# Minibinder design against the RNA polymerase omega subunit

The target is the omega subunit of DNA-directed RNA polymerase from a Nitrospinota bacterium. The binder is a helical, 77-residue miniprotein. All structures and effects on binding described here are computed, reflecting a prediction model's judgment of the interface, and none is measured.

Target sequence: MSSNLEEEYSDEDISVVETVEVIDKDREDIDINIFNQEYEKIKTDYKTKPFLTKYERTRVLSERTQQLANGSISFLKNPEAYHNIYEIAIQELRQKKIPFIIKRSFSSNNFELWKLEDLLII

Starting binder sequence: NLLYNFLEMKEEAKDLVKQFMKLKKKMGDKVTESDIESFIDMVKEKIEEDVEEGLYTEEQAEELIKYFEKLLEEALQ

A model of the two together, with the target as the first chain:
């Protein structure tokens, strides 16, 4: 007799994420060429779900809003149509124009790097 | 306006299903039944939160969930 127990545990193979970091891909701690080459191959072995979490969304918007407040140019075609820089950041996120990478760490040496553009935002 | 928010969420549901199917195509077998269930649960949670915030009514939320599930079912065929 098969058991529903196996179905209840299907999601438990996912490693517990200890910390989340938001990385602007223009930072020197990531070699973009190596990252792009490795990412497409290793993405198929990823353990975490392909959804942007509420915490990650908050972290992305906070960092992007700070960048805009410091004078960064918006990626939107018509940013002046919005009330404030927070609304601009939200629209940039919805349009998948923010070039960020989400680092999900399970331990100091065990992590996943997700392109923000590849995460579903709900 | 309740009607405006309801119609906006219907458009959002279409966009979310399109985005999910694009992800599924890119990742192939990595997108599991569990991921489909998680997607559905997250959309339902957002709709419930919208009701708590007064964006639309419980009756509208039920219609939105049915609409979303129909869209997803059709896309997954």
């Amino acid at each position: 007799m098969s058991s529903n127990l196996e179905e209840e545990y299907s999601d438990e193979d996912i490693s517990v994420v200890e910390t989340v970091e938001v990385i602007d891909k223009d930072r020197e701690d990531i070699d973009i060429n190596i990252f792009n080459q490795e990412y497409e191959k290793i993405k198929t072995d990823y353990k975490t779900k392909p959804f942007l979490t509420k915490y990650e969304r908050t972290r992305v918007l906070s960092e992007r809003t700070q960048q805009l407040a410091n004078g960064s140019i918006s990626f939107l075609k018509n940013p002046e149509a919005y009330h404030n820089i927070y609304e601009i950041a939200i629209q940039e996120l919805r349009q998948k124009k923010i070039p960020f990478i989400i680092k999900r760490s399970f331990s100091s040496n065990n992590f996943e790097l997700w392109k923000l553009e590849d995460l579903l935002i709900i | 306006n309740l009607l405006y928010n309801f119609l906006e969420m219907k458009e959002e549901a279409k966009d979310l299903v399109k985005q999910f199917m694009k992800l599924k195509k890119k990742m192939g077998d990595k997108v599991t039944e569990s991921d489909i269930e998680s997607f559905i649960d997250m959309v339902k949670e957002k709709i419930e939160e919208d009701v708590e915030e007064g964006l639309y009514t419980e009756e509208q939320a039920e219609e939105l969930i049915k609409y979303f599930e129909k869209l997803l079912e059709e896309a997954l065929q």

The site spans a target loop containing Lys49, Pro50 and Phe51 and the target's C-terminal tail, which includes Leu120 and Ile122. Thr44, Lys54 and Trp114 of the target lie around these. The binder approaches with its first two helices and the loop between them. Every mutation is in the binder, and each variant is compared with the parent, meaning the best design up to that point.

1. Isoleucine in place of Ser38, in the second helix, is predicted to be tolerated. Both side chains rest against target Lys49 and Phe51, while binder Val43 loses touch with target Ile122. Extra hydrocarbon at position 38 finds no new partner, and the starting design remains the parent.

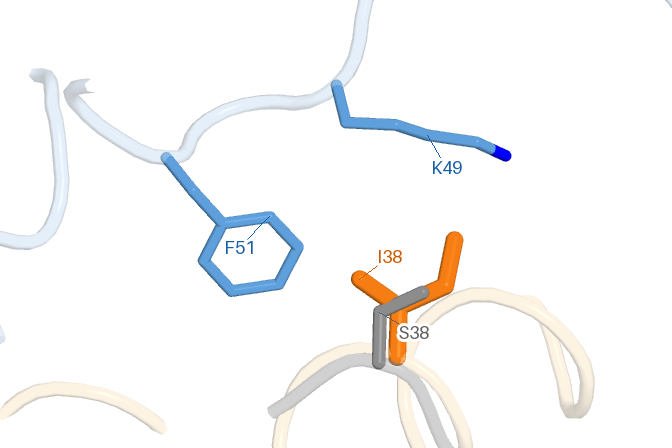
Isoleucine (orange, new) in place of Ser38 (gray, old), with target Lys49 and Phe51 in blue. The close-ups each come from a single predicted structure, whose polar contacts are dashed; the text goes by what most predictions agree on, which may be fewer bonds.

2. Phenylalanine in place of Met42, also in the second helix, is predicted to destabilize the complex severely. The methionine lies against both Phe51 and Ile122 of the target, whereas the variant cannot be placed reliably. A flexible chain probably fits between these residues in a way that a rigid ring cannot.

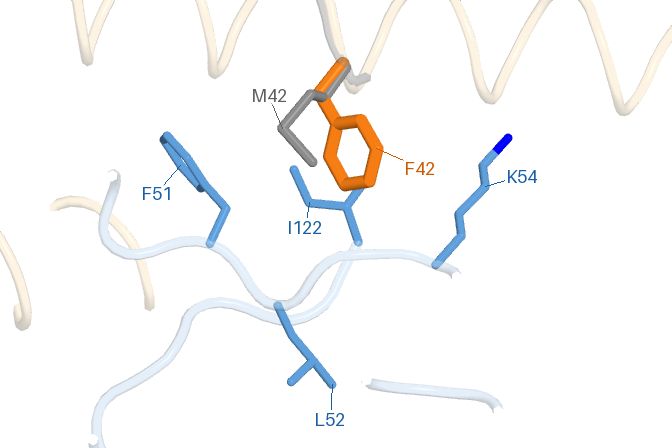
Phenylalanine in place of Met42, overlaid on the parent's pose, with target Phe51, Leu52, Lys54 and Ile122.

3. Arginine in place of Phe20, in the first helix, is far inferior by the score. The parent's ring sits against target Phe51 and Leu120, and with arginine the model finds no convincing binding mode. The likely cost is that of putting a charge into a nonpolar patch while removing the ring that covers it.

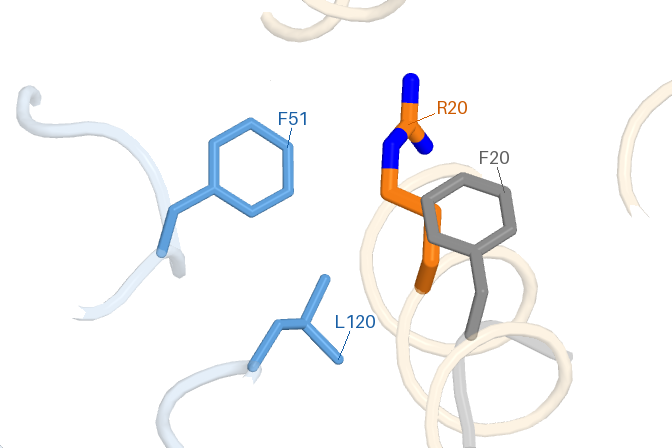
Arginine in place of Phe20, with target Phe51 and Leu120.

4. Aspartate in place of Glu12, isoleucine in place of Val43 and phenylalanine in place of Lys46 are together predicted to be very damaging. In the parent, Glu12 has no steady partner on the target, while Val43 and Lys46 both touch target Ile122. The variant's placement is uncertain. Crowding around Ile122 is plausible, but no single mutation can be blamed.

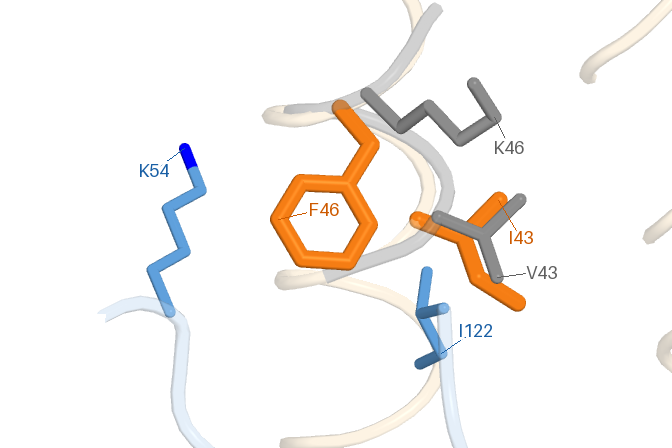
Phenylalanine in place of Lys46 and isoleucine in place of Val43, overlaid on the parent's pose, with target Lys54 and Ile122.

5. Serine in place of Leu16, in the first helix, is predicted to destabilize the complex. Leucine contacts target Ile122, and the serine variant has no dependable docking position. A small polar side chain presumably leaves the end of the target's tail with too little nonpolar cover.

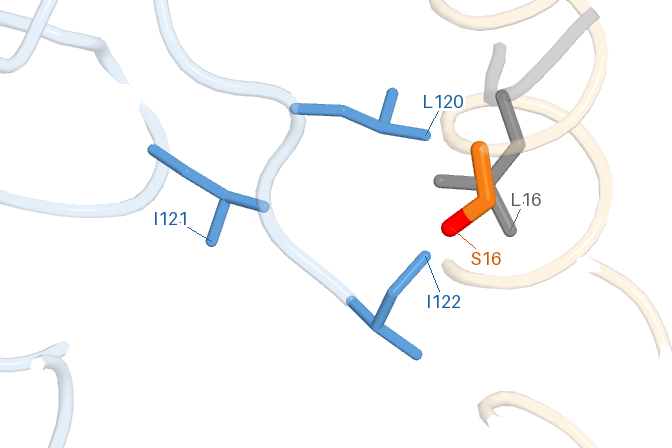
Serine in place of Leu16, with target Leu120, Ile121 and Ile122.

6. Tyrosine in place of Lys26, late in the first helix, leaves the score essentially unchanged. The lysine only grazes target Asp118, whereas the tyrosine hydrogen-bonds to target Glu40 and leans on target Lys43 and Thr44. These added contacts bring no predicted benefit, so the starting design is still the parent.

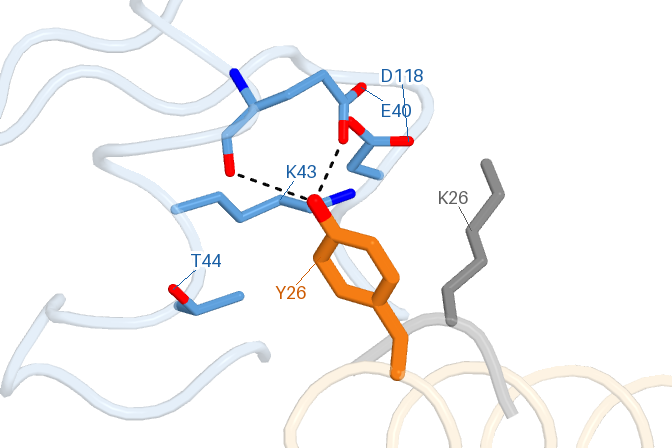
Tyrosine in place of Lys26, with target Glu40, Lys43, Thr44 and Asp118.

7. Isoleucine in place of Lys26, tyrosine in place of Met27 and threonine in place of Ser38 are jointly predicted to be advantageous. Where Met27 reaches only target Trp114, Tyr27 also meets target Thr44 and Pro50. Ile26 just brushes target Thr44, and Thr38 keeps target Phe51 but lets go of Lys49. Elsewhere, binder Glu8 and Lys30 gain salt bridges to target Arg94 and Asp45, respectively. Binder Leu23 gains target Leu120, and binder Phe39 loses target Phe51. This variant alone cannot apportion the credit, and all three mutations pass into the new parent.

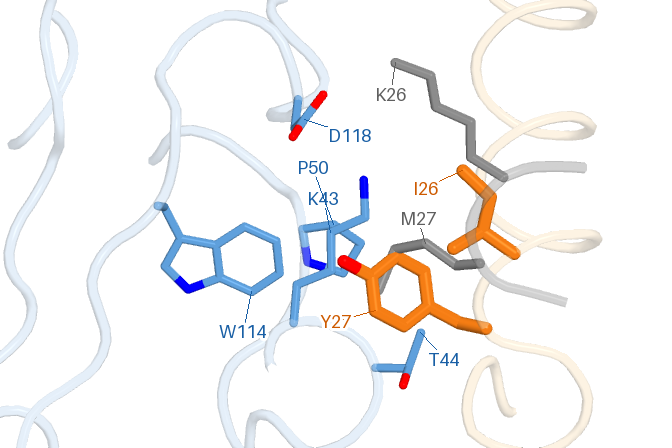
Tyrosine in place of Met27 and isoleucine in place of Lys26, with target Lys43, Thr44, Pro50, Trp114 and Asp118.

8. With glutamate in place of Tyr27, the variant is inferior by the score. The ring's contacts with target Thr44, Pro50 and Trp114 give way to a glancing touch on target Lys43. Binder Leu23 also parts from target Leu120, and binder Lys30 from target Asp45. A carboxylate seems a poor substitute for a broad aromatic face next to proline and tryptophan.

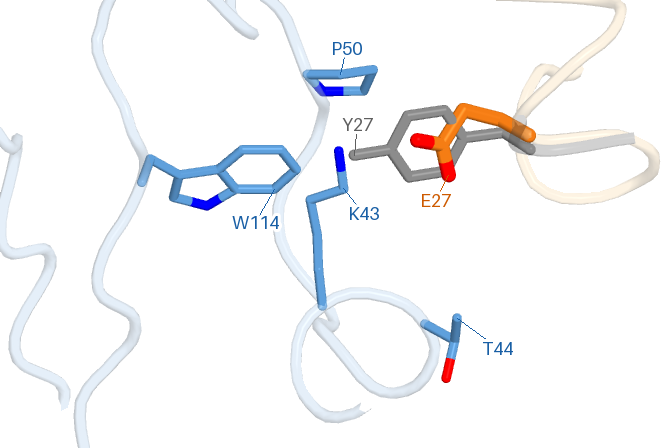
Glutamate in place of Tyr27, with target Lys43, Thr44, Pro50 and Trp114.

9. A large destabilization is predicted for leucine in place of Tyr27, glutamine in place of Asp35 and leucine in place of Val43. The model cannot settle on a position for this binder. The mutations remove the ring beside target Pro50, neutralize the salt-bridge partner of target Lys49 and enlarge a side chain next to target Ile122. Any of these could contribute.

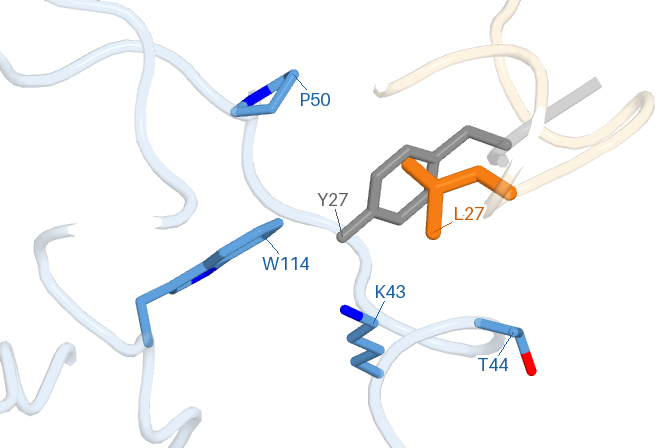
Leucine in place of Tyr27, with target Lys43, Thr44, Pro50 and Trp114.

10. Tyrosine in place of Gln19, isoleucine in place of Leu23 and tyrosine in place of Phe39 are predicted to be highly damaging as a set. All three original residues touch target Leu120. Gln19 also hydrogen-bonds to target Lys96, Leu23 meets target Pro50, and Phe39 meets target Ile122. No trustworthy arrangement emerges for the variant, perhaps because the close fit around Leu120 cannot absorb so many changes of shape.

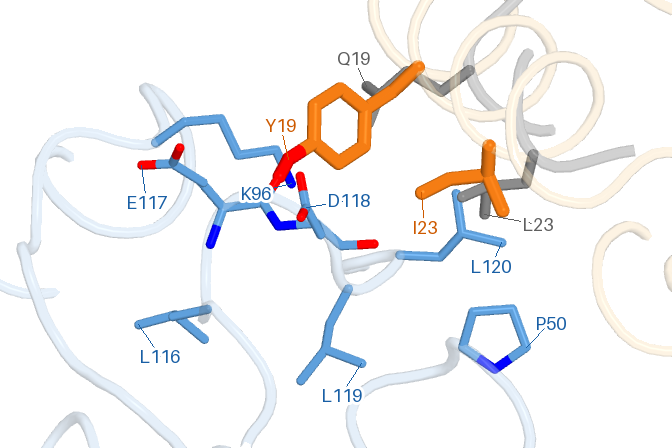
Tyrosine in place of Gln19 and isoleucine in place of Leu23, with target Pro50, Lys96 and Leu116 through Leu120.

11. Tyrosine in place of Leu23, arginine in place of Glu45 and leucine in place of Glu49 give a variant that is far inferior by the score. Tyr23 holds target Pro50 but not Leu120. Both glutamates form salt bridges with target Lys54, and neither replacement engages the target steadily. Binder Phe20 loses target Phe51 as binder Phe39 regains it, and binder Tyr27 leaves target Pro50. Lost charge pairing and disturbed packing may both matter.

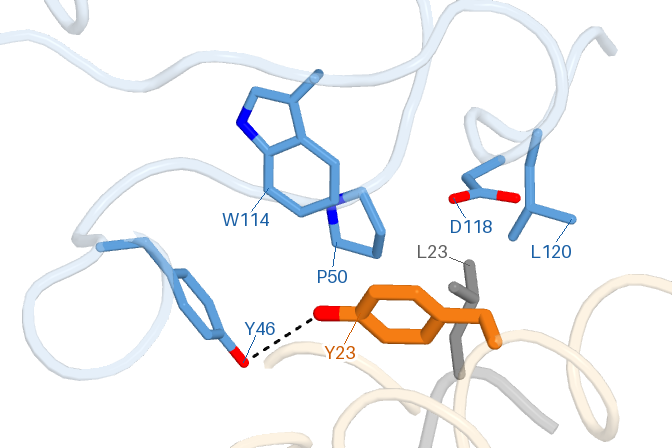
Tyrosine in place of Leu23, with target Tyr46, Pro50, Trp114, Asp118 and Leu120.

12. Glutamate in place of Lys30, in the loop between the helices, is predicted to destabilize the complex greatly. The lysine pairs with target Asp45 and hydrogen-bonds to the backbone of target Thr44, while its own backbone bonds to target Lys49. Glutamate retains only a faint contact with Thr44. The reversed charge probably repels Asp45, and a carboxylate cannot donate a hydrogen bond to a backbone carbonyl.

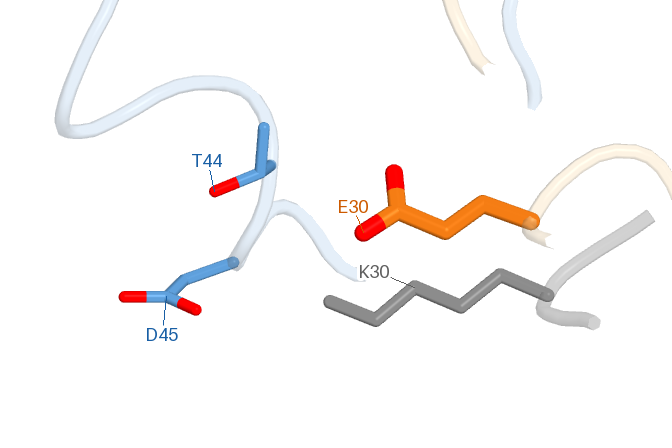
Glutamate in place of Lys30, with target Thr44 and Asp45.

13. Arginine in place of Lys30, tryptophan in place of Thr32 and lysine in place of Met42 are predicted to do major damage. Arg30 trades the lysine's interactions for a hydrogen bond to the backbone of target Tyr46. Trp32 lacks even the threonine's light touch on target Lys49. Lys42 keeps target Ile122 but loses Phe51, and the salt bridge from binder Glu12 to target Arg94 disappears. Keeping a positive charge at position 30 does not preserve its contacts here, though the other mutations may be responsible.

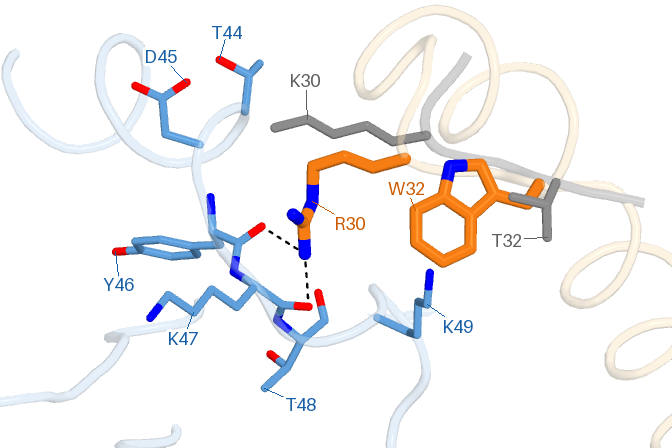
Arginine in place of Lys30 and tryptophan in place of Thr32, with the parent overlaid on the variant's pose and target Thr44 through Lys49.

14. Methionine in place of Tyr27, a return to the starting residue, is predicted to be damaging. Methionine touches target Pro50 but misses Thr44 and Trp114. The links from binder Glu8, Leu23 and Lys30 to target Arg94, Leu120 and Asp45 vanish, while binder Phe39 returns to target Phe51. Since Ile26 and Thr38 are still present, this isolates the tyrosine as a contributor to the gain in variant 7, possibly by steadying the whole interface.

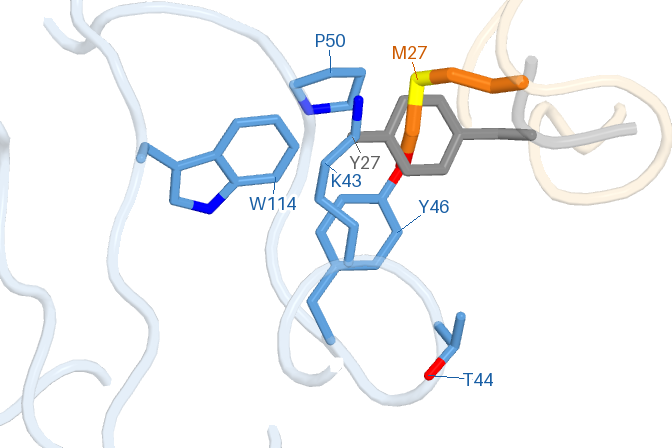
Methionine in place of Tyr27, with target Lys43, Thr44, Tyr46, Pro50 and Trp114.

15. Isoleucine in place of Thr38 is predicted to be tolerated. Either residue contacts target Phe51, although the variant lacks the salt bridge from binder Glu8 to target Arg94. As in variant 1, making this position more hydrophobic has little effect, and the parent keeps threonine.

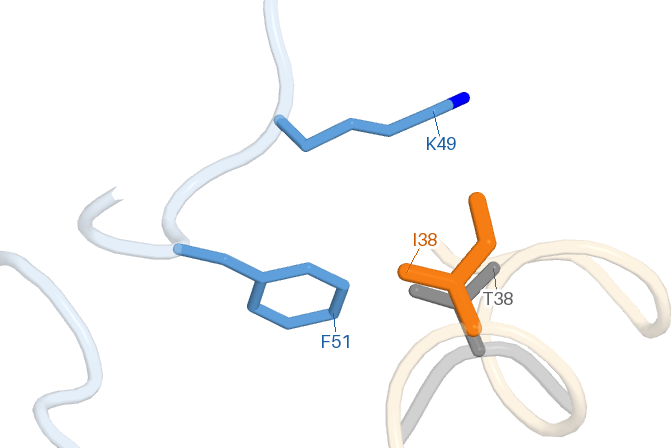
Isoleucine in place of Thr38, with target Lys49 and Phe51.

16. Asparagine in place of Phe20, histidine in place of Lys30 and proline in place of Lys46 are far inferior by the score. The variant's position on the target is unresolved. It gives up the ring against target Phe51 and the charge facing target Asp45, and it puts a helix-breaking residue where the second helix meets target Ile122. Their separate costs are unknown.

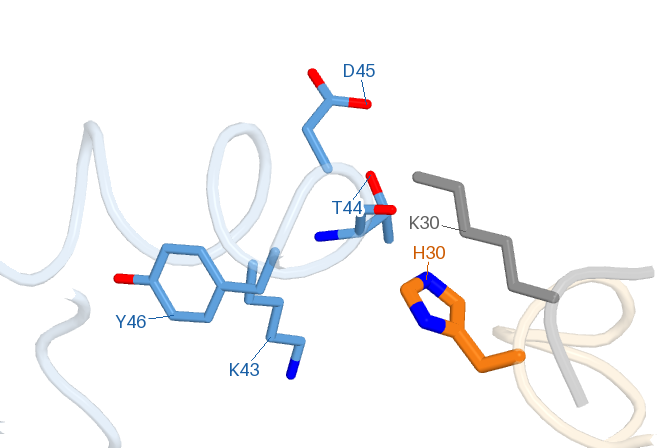
Histidine in place of Lys30, overlaid on the parent's pose, with target Lys43, Thr44, Asp45 and Tyr46.

17. Aspartate in place of Glu8, early in the first helix, is predicted to be neutral. The shorter acid still forms the salt bridge with target Arg94, so chain length appears unimportant here. The parent retains glutamate.

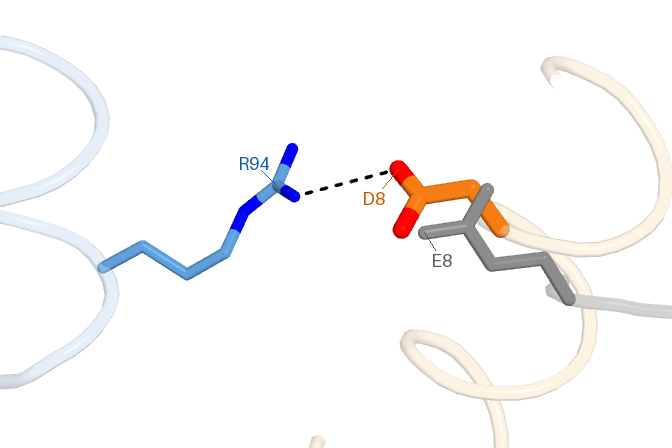
Aspartate in place of Glu8, with target Arg94.

18. Leucine in place of Val31, in the connecting loop, is predicted to stabilize the complex. Valine makes no lasting contact with the target, but leucine reaches target Pro50, and binder Leu23 now touches target Phe51 as well. The longer side chain probably completes a nonpolar rim around the proline. This variant becomes the parent.

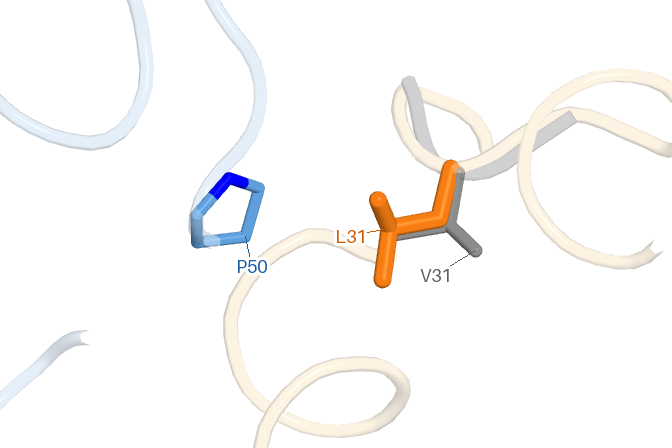
Leucine in place of Val31, with target Pro50.

19. Phenylalanine in place of Leu16 is superior by the score. Like leucine, it lies against target Ile122, and binder Lys30 loses its packing contact with target Thr44. The contacts alone do not explain the gain. Given the result with serine, a larger nonpolar surface may simply cover Ile122 more fully. The mutation is carried forward.

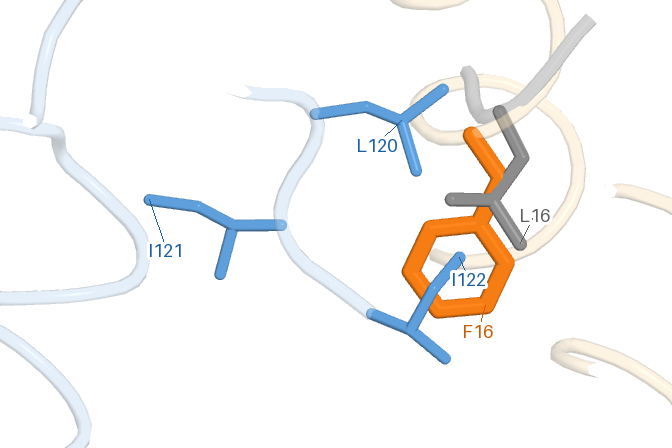
Phenylalanine in place of Leu16, with target Leu120, Ile121 and Ile122.

Variant 19 is the best design overall. It differs from the start by Phe16, Ile26, Tyr27, Leu31 and Thr38. Its interface is predicted with confidence, and it is far superior to the starting design by the score.

Final binder sequence: NLLYNFLEMKEEAKDFVKQFMKLKKIYGDKLTESDIETFIDMVKEKIEEDVEEGLYTEEQAEELIKYFEKLLEEALQ

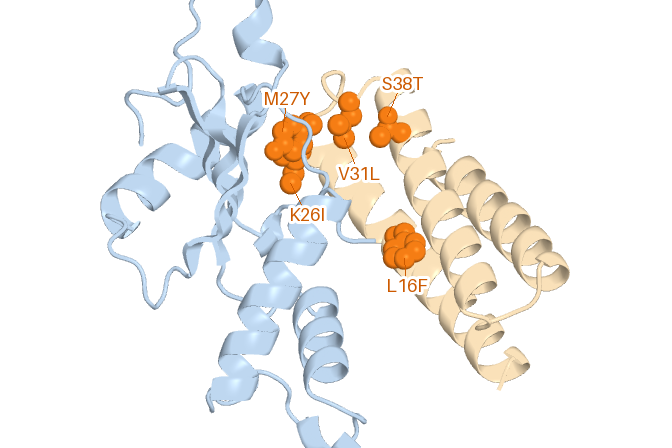
The final complex, with the target in pale blue, the binder in pale orange and side chains that differ from the start as orange spheres.

The predictions favor a binder that covers target Pro50, Phe51, Leu120 and Ile122 with well-fitted nonpolar side chains. On the binder, this means phenylalanine at positions 16 and 20, leucine at 31 and flexible methionine at 42, with Leu23 and Phe39 completing the surface. Tyrosine is preferred at 27, where its ring spans target Thr44, Pro50 and Trp114 and, in the final model, it hydrogen-bonds to the backbone of target Lys43.

Around this core, the predictions favor complementary charge, most clearly binder Lys30 facing target Asp45. The final model also pairs binder Asp35 with target Lys49, Glu45 and Glu49 with target Lys54, and Glu8 and Glu12 with target Arg94, although the need for each acid is not tested separately. Binder positions 26 and 38 appear permissive, and position 8 accepts either acid.

The changes to avoid, by these predictions, are a small polar residue at binder position 16, a positive charge at 20, glutamate or methionine at 27, a negative charge at 30 and a rigid ring at 42.